Scientist: Which surface of the target does this nanobody cover?

Colleague: Mostly a patch of loops, with mixed polar and hydrophobic side chains, on an EfeO-type cupredoxin-like domain-containing protein from Streptomycetaceae. All structures and shifts in binding here are computed predictions, unconfirmed by measurement.

Scientist: We number sequentially along each chain, without an antibody scheme.

The target is: MRNFVRTALAVATVALFATATGGCSGGGGGTAPTTSRPPTHAGSPSASGPSATPPAAGRITIKDYAFKPAALVVRPGAAVTVVNQDSVTHNVTATGGRVFATGSIKPGARATFTAPAKPGAYPYFCSIHPYMKAVLTVRP

The starting nanobody is: EVQLVESGGGLVQPGRSLTLSCAASGFTVSSRSMGWYRQAPGKQRELVAAIEGGSTHYADSVKGRFTISRDNAKNSIYLQMNSLRPEDTALYYCAAYDDDANEHFWGQGTQVTVSS

Folding the sequences together gives this model.
Amino acid sequence: MRNFVRTALAVATVALFATATGGCSGGGGGTAPTTSRPPTHAGSPSASGPSATPPAAGRITIKDYAFKPAALVVRPGAAVTVVNQDSVTHNVTATGGRVFATGSIKPGARATFTAPAKPGAYPYFCSIHPYMKAVLTVRP
Amino acid sequence: EVQLVESGGGLVQPGRSLTLSCAASGFTVSSRSMGWYRQAPGKQRELVAAIEGGSTHYADSVKGRFTISRDNAKNSIYLQMNSLRPEDTALYYCAAYDDDANEHFWGQGTQVTVSS
């Protein structure tokens, strides 16, 4: 019986905001009753929210085969940076395997993942060293 | 094709020593995080010792009694087990971590039984 711990590789995505100048929608042709009109050129992103919460930068430090802090609290969707200060490879893998994972983080390296959007407690571990465990708590 | 073949298990009396060997093929032992794990009846598989590069790590229950080592020329890792206790009775597995799949490759295991 083969015991696989199969973890989907989750790539932390850094969203680059690009300013795009769309042309006017206008295109004409069309029959009014059969199609919705496309939106007029939507400017890119207006980050117009008053929120002082770009995803809060959470930080996990790996040292001495431990995650620090053992209980980190972040906002939904926060960018979490993981810094490996050990001389061996580690990772961050959500328990259950599907919510977040960094993949391997070599000695001295770092990786980033996006915290879940849904509030709650998310246990995680190093899949290379499964006894290394901690919890990420997501609160609005 | 990755293979890990453990050997060296057996029945020994408490206080004696054993050396386990794990011969690897399909990769070089120096290129991966590797380790020895064990599973006692009715218990979950647990780490015994890990090796990566020049760094080693041991479970508290074996620290000071067990030594993991690597021989790059023989493409093998070893576990020297001294001062064996009945609690060390388990099926011992060699493991290598696969970064691409985020999982371990496992050997078939070698049985160690410590009994008077």
């Amino acid at each position: 019986m083969r015991n696989f711990v199969r973890t989907a590789l989750a790539v932390a995505t850094v969203a680059l905001f690009a300013t795009a100048t769309g042309g006017c929608s206008g295109g004409g042709g069309g029959t009014a009753p059969t199609t919705s009109r496309p939106p007029t050129h939507a400017g890119s992103p207006s980050a117009s929210g008053p929120s002082a919460t770009p995803p809060a930068a959470g930080r996990i430090t790996i040292k001495d085969y431990a995650f620090k802090p053992a209980a980190l609290v972040v906002r939904p969707g926060a960018a979490v940076t993981v810094v490996n200060q050990d001389s061996v490879t580690h990772n961050v893998t959500a328990t259950g395997g599907r919510v977040f994972a960094t993949g391997s983080i070599k000695p001295g390296a770092r990786a980033t993942f996006t915290a879940p959007a849904k509030p709650g407690a998310y246990p995680y571990f190093c899949s290379i060293h499964p006894y290394m465990k901690a919890v990420l708590t997501v609160r609005p | 094709e990755v293979q890990l073949v453990e050997s060296g298990g057996g029945l020994v009396q408490p206080g004696r020593s054993l050396t386990l060997s794990c011969a690897a093929s399909g990769f070089t032992v120096s290129s991966r995080s590797m380790g020895w794990y064990r599973q006692a009846p009715g218990k979950q598989r647990e780490l015994v010792a890990a090796i990566e590069g020049g760094s080693t790590h041991y479970a508290d229950s074996v620290k000071g009694r067990f030594t993991i080592s690597r021989d790059n020329a023989k493409n093998s890792i070893y576990l020297q087990m001294n001062s064996l206790r009945p609690e060390d009775t388990a099926l011992y597995y060699c493991a290598a971590y696969d970064d691409d799949a985020n999982e371990h490759f496992w050997g078939q295991g070698t049985q160690v039984t410590v009994s008077s």

What does Ser33Arg do in the binder's CDR1?

Colleague: Ser33 only grazes target Ile128 and His129. The variant underperforms in silico, so we keep the starting design. It cannot be placed reliably on the target, but arginine may be too long for the space.

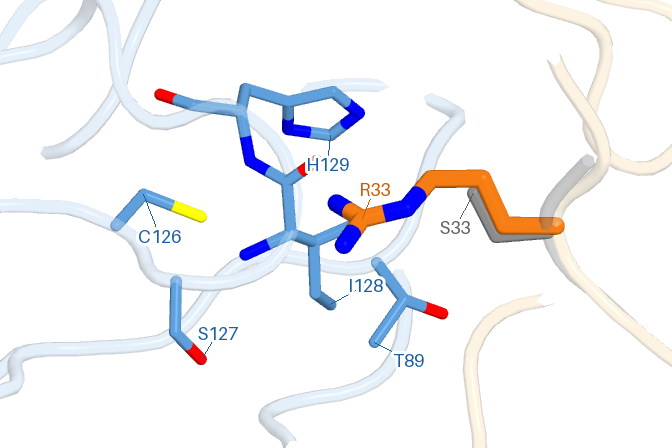
Ser33Arg is laid onto the earlier pose near target Ile128 and His129, with the old side chain gray, the new one orange and target residues blue. Only one of the repeated predictions is pictured each time, with dashes for its possible hydrogen bonds; a bond that most other predictions lack is treated as absent in the text.

Scientist: What about His57Tyr in CDR2 together with Tyr97Asp in CDR3?

Colleague: His57 rests against target Tyr65, while Tyr97 lies against target Ser127 and Ile128 and hydrogen-bonds to that serine. Predicted binding is greatly reduced, and no dependable pose emerges. Trading a ring for a charge beside Ile128 could be costly, though this pair cannot tell us which change is responsible.

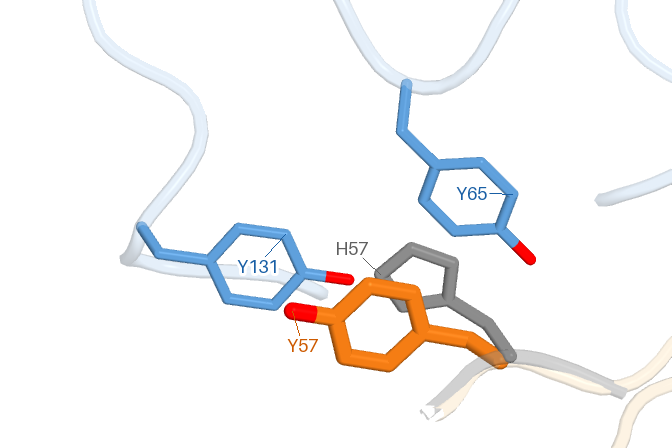
His57Tyr is laid onto the earlier pose beside target Tyr65 and Tyr131.

Scientist: And Val29Ile in CDR1 with Tyr97Phe?

Colleague: Val29 has no lasting contact with the target, and Tyr97 has those just described. This is a better predicted binder, so both changes carry forward. Ile29 also stays off the interface. Phe97 keeps the packing but lacks the hydroxyl for the hydrogen bond. The pose shifts, and binder Asn102 gains hydrogen bonds to target Asn91, Thr93 and Ser127. Those may explain the gain, but neither change can be credited alone.

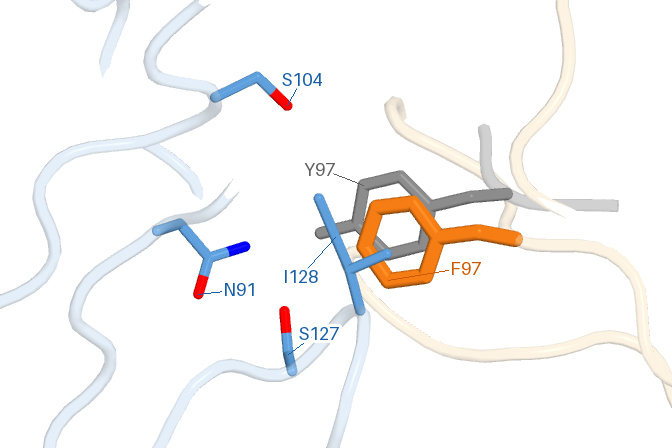
Tyr97Phe is shown with target Asn91, Ser104, Ser127 and Ile128.

Scientist: On that background, how do Ser33Thr and the CDR2 change Glu52Arg fare?

Colleague: Ser33 brushes target Ile128. Glu52 sits against target Val88 and Thr89, hydrogen-bonding to the threonine's backbone and side chain. The pair is far inferior by the score and has no trustworthy pose. Arginine cannot accept hydrogen bonds as glutamate does, although threonine's extra methyl could also contribute.

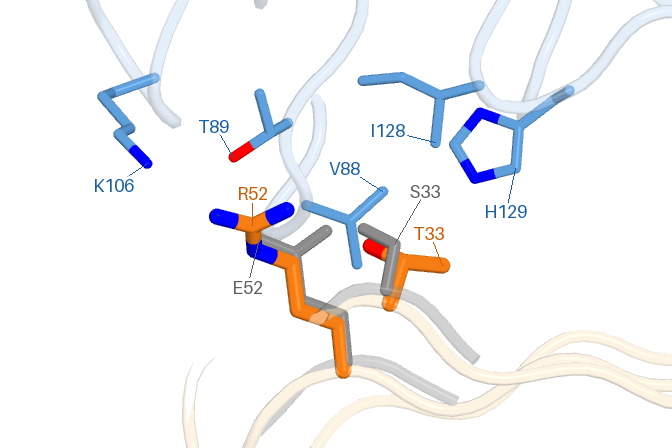
Glu52Arg and Ser33Thr are laid onto the earlier pose near target Val88, Thr89 and Ile128.

Scientist: What happens with Phe97Arg?

Colleague: The binder's ring covers target Ser127 and Ile128. Replacing it is predicted to destabilize the complex severely. The new contacts are uncertain, but a flexible, charged side chain is probably a poor partner for the hydrophobic isoleucine.

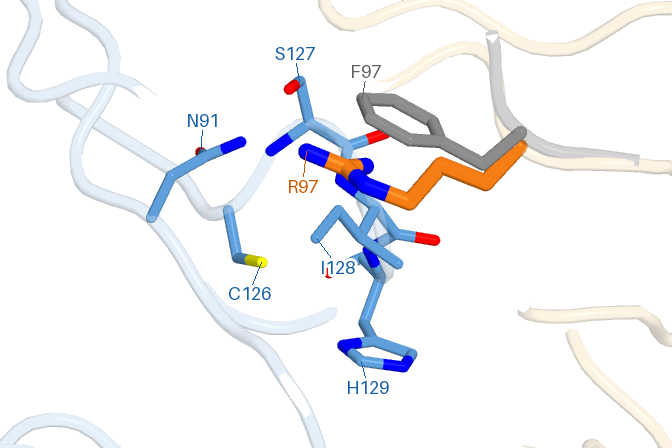
Phe97Arg is laid onto the earlier pose near target Asn91, Ser127 and Ile128.

Scientist: And Ser33Asp?

Colleague: The serine has only its glancing contact with target Ile128, yet predicted binding is sharply reduced. There is no reliable pose to interpret. Since both arginine and aspartate do poorly, I infer that this spot suits something small and uncharged.

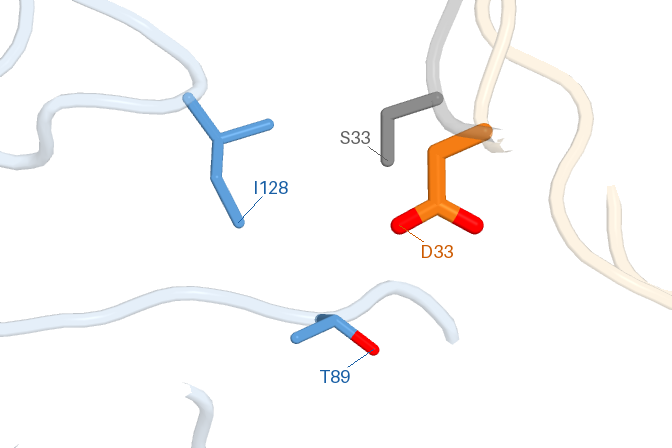
Ser33Asp is shown beside target Thr89 and Ile128.

Scientist: Suppose we combine Glu52Thr with His104Gln in CDR3?

Colleague: Glu52 engages target Val88 and Thr89. His104 touches target Ile128 and Pro130 and hydrogen-bonds to the Ile128 backbone. The variant underperforms badly in silico, with its placement unresolved. Threonine may be too short to replace glutamate, and glutamine lacks a ring for packing, but the effects cannot be separated.

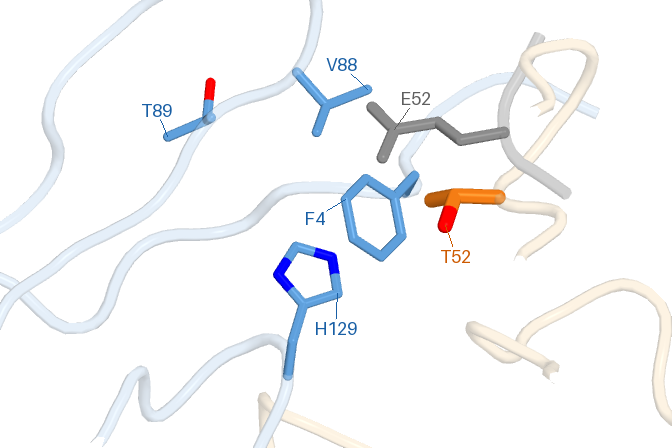
Glu52Thr is shown with target Val88, Thr89 and His129.

Scientist: What does His104Trp do by itself?

Colleague: It replaces the same histidine next to target Ile128 and Pro130. Predicted binding is essentially unchanged, so histidine stays. In a shifted pose, tryptophan rests on target Ile128 and hydrogen-bonds to the backbones of Ser127 and Ile128, while binder His57 gains a hydrogen bond to target Tyr131. Losing the Pro130 contact may offset those additions.

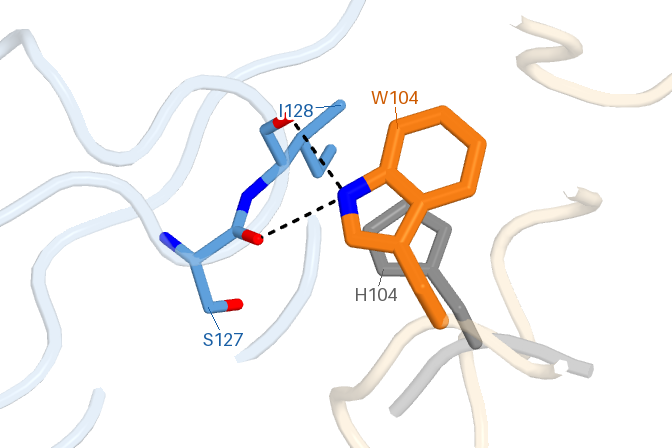
His104Trp is shown by target Ser127 and Ile128, with the old binder laid onto the new pose.

Scientist: How about Phe97Val?

Colleague: That removes the ring lying on target Ser127 and Ile128. The result is a much poorer predicted binder, without a convincing pose. Valine is hydrophobic too, so the position seems to need reach or a flat face as well.

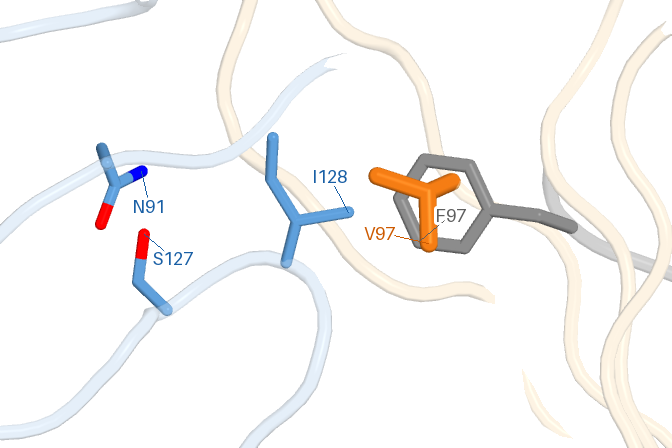
Phe97Val is shown with target Asn91, Ser127 and Ile128.

Scientist: And His57Phe?

Colleague: In the best design so far, His57 nestles against target Tyr65 and Tyr131. Phenylalanine is inferior by the score. It touches both tyrosines in a shifted pose, so the contacts do not explain the loss. Histidine's smaller, polar ring may fit better.

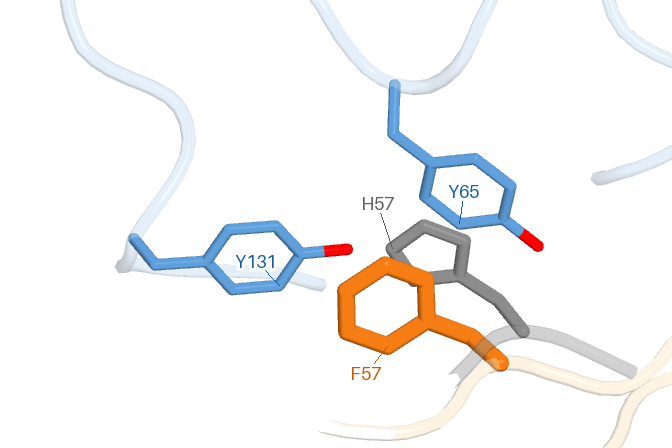
His57Phe is shown beside target Tyr65 and Tyr131.

Scientist: What comes of pairing Phe97Arg with Asp100Asn in CDR3?

Colleague: Phe97 contacts target Ser127 and Ile128, whereas Asp100 has no persistent partner on the target. Predicted binding is greatly reduced, and the pose is again uncertain. Phe97Arg alone behaves similarly, so it probably accounts for the drop.

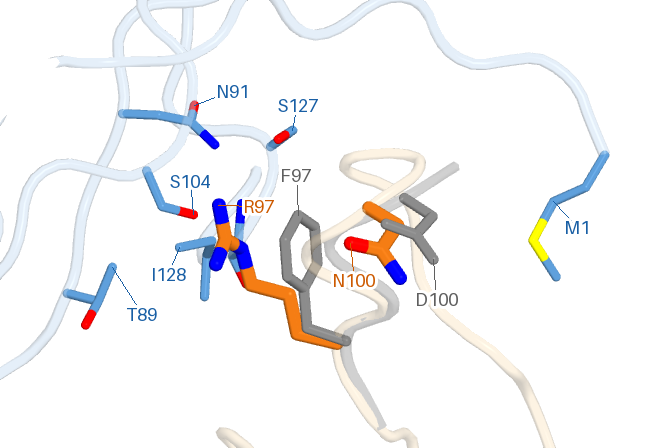
Phe97Arg and Asp100Asn are laid onto the earlier pose near target Asn91, Ser104, Ser127 and Ile128.

Scientist: Then what does a trial of Asp100Asn alone show?

Colleague: The aspartate makes no regular target contact, and predicted binding is about unchanged, so we keep it. Asparagine finds no steady partner either, although the pose shifts. This charge appears to matter little, which supports blaming the arginine in the previous trial.

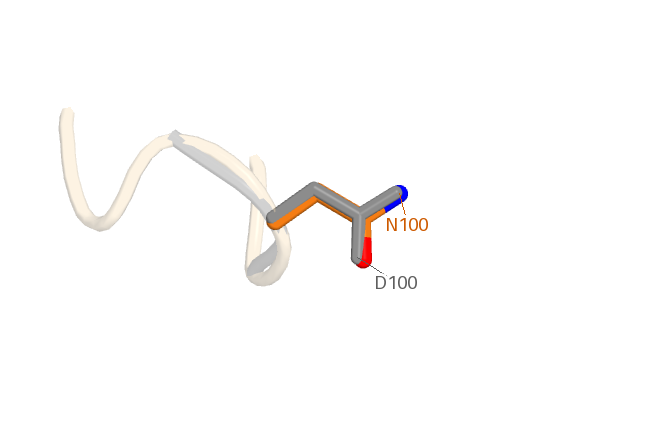
Asp100Asn is shown with the old binder laid onto the new pose and no target residue close enough to draw.

Scientist: What about Ser55His in CDR2?

Colleague: Ser55 hydrogen-bonds to target Ser87. The variant outperforms the best design so far in silico and takes its place. With a shift in pose, histidine gives up that bond and lies against target Ser87 and Val88. Its broader surface plausibly offers more than a small polar contact for which water can compete.

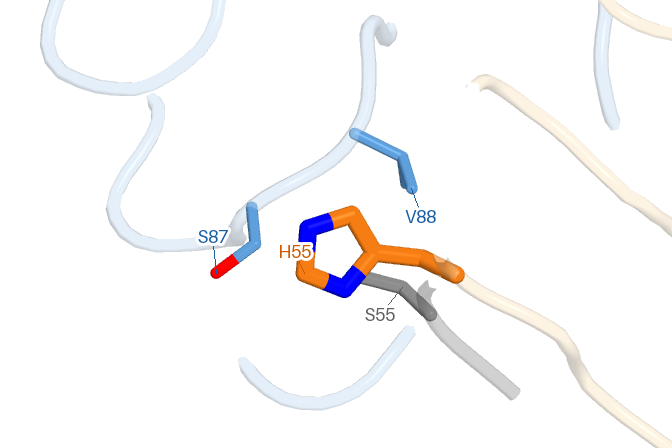
Ser55His is shown with target Ser87 and Val88.

Scientist: With His55 in place, how does Asp99Ser in CDR3 fare?

Colleague: Asp99 hydrogen-bonds to the target's Ser104. The change is predicted to destabilize the complex and is left out. Serine makes no lasting contact, perhaps because it is too short. As the pose shifts, binder Asn102 loses its hydrogen bond to target Thr93. Framework Tyr37 gains packing against target Tyr131, apparently too little to compensate.

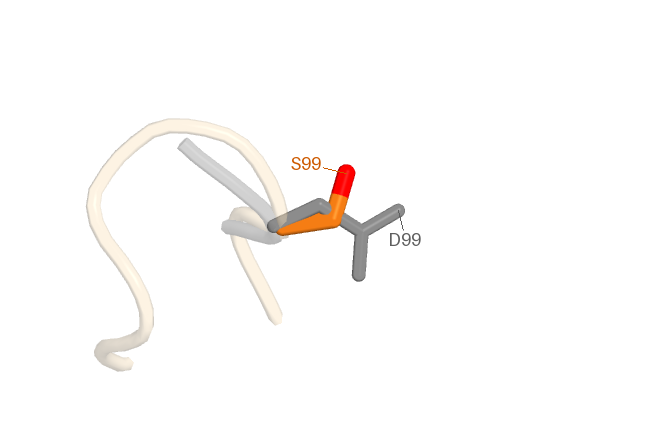
Asp99Ser is shown with the old binder laid onto the new pose and no target residue near enough to draw.

Scientist: And Asp99Tyr?

Colleague: We start from the same hydrogen bond to target Ser104. Predicted binding is improved, and Tyr99 carries forward. The nanobody adopts a different pose, with the tyrosine against target Ile128. Unlike serine, it replaces the lost bond with hydrophobic contact. That may be the advantage, though the wider rearrangement could also contribute.

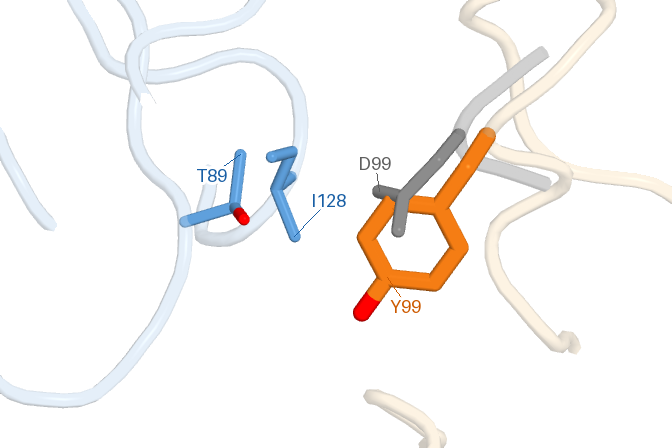
Asp99Tyr is shown near target Thr89 and Ile128, with the old binder laid onto the new pose.

Scientist: What does His57Ile do in this setting?

Colleague: His57 now leans on target Tyr131. The variant is far inferior by the score. Isoleucine touches target Tyr65 and Tyr131, and the shifted pose gives binder His104 packing and a backbone hydrogen bond at target Ile128. However, binder Ser33 loses its hydrogen bond to that backbone, and binder His55 loses its own to Tyr131. Taken with His57Phe, this suggests that histidine helps seat the binder in a way hydrophobic packing alone does not.

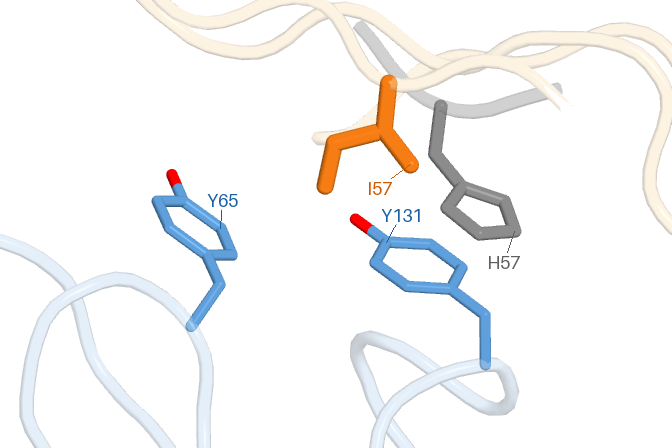
His57Ile is shown beside target Tyr65 and Tyr131.

Scientist: And Phe97Ile?

Colleague: Phe97 still spans target Ser127 and Ile128. Isoleucine makes a much poorer predicted binder and keeps only the Ile128 contact. In the shifted pose, binder Tyr99 reaches target Thr89, and binder Asn102 hydrogen-bonds to target Asn91. But binder Ser33 loses its bond to the Ile128 backbone, and binder Ala50 and His104 part from target Tyr131 and Pro130, respectively. As with valine, a branched side chain seems unable to stand in for the ring.

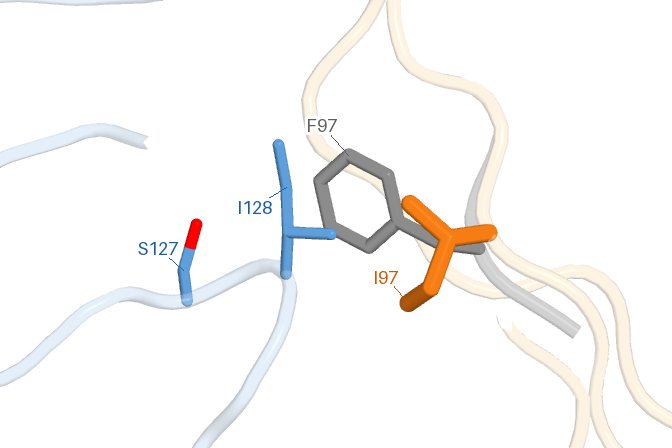
Phe97Ile is shown with target Ser127 and Ile128.

Scientist: Which design ranks highest overall?

Colleague: The one carrying Val29Ile, Ser55His, Tyr97Phe and Asp99Tyr. It is a far better predicted binder than the start, and its interface is modelled with confidence.

Its sequence is: EVQLVESGGGLVQPGRSLTLSCAASGFTISSRSMGWYRQAPGKQRELVAAIEGGHTHYADSVKGRFTISRDNAKNSIYLQMNSLRPEDTALYYCAAFDYDANEHFWGQGTQVTVSS

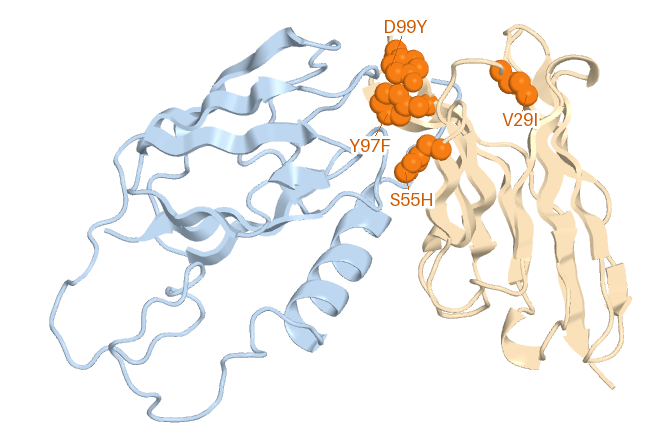
The whole final complex shows the target in pale blue and the binder in pale orange, with side chains that differ from the start as orange spheres.

Scientist: So what does this target want from a binder?

Colleague: The predictions favor rings around the target loop running from Ser127 to Tyr131. In CDR3, Phe97 covers target Ser127 and Ile128, Tyr99 joins it on Ile128, and His104 meets target Pro130. A small, neutral Ser33 in CDR1 hydrogen-bonds to that loop's backbone.

In CDR2, they favor side chains that combine packing with polarity. His55 lies on target Tyr65 and hydrogen-bonds to target Tyr131, which binder His57, Ala50 and framework Leu47 also touch. Binder Glu52 hydrogen-bonds to target Tyr65 and His129 and rests against Val88, although no trial isolates its contribution. Outside these loops, framework Arg45 touches Leu9 in a target helix.

The predictions argue against charged residues at binder position 33, arginine or branched aliphatic residues at 97, purely hydrophobic replacements at 57, and serine at 99. They also favor judging the interface as a whole, because a change can add contacts in one place while undoing them in another.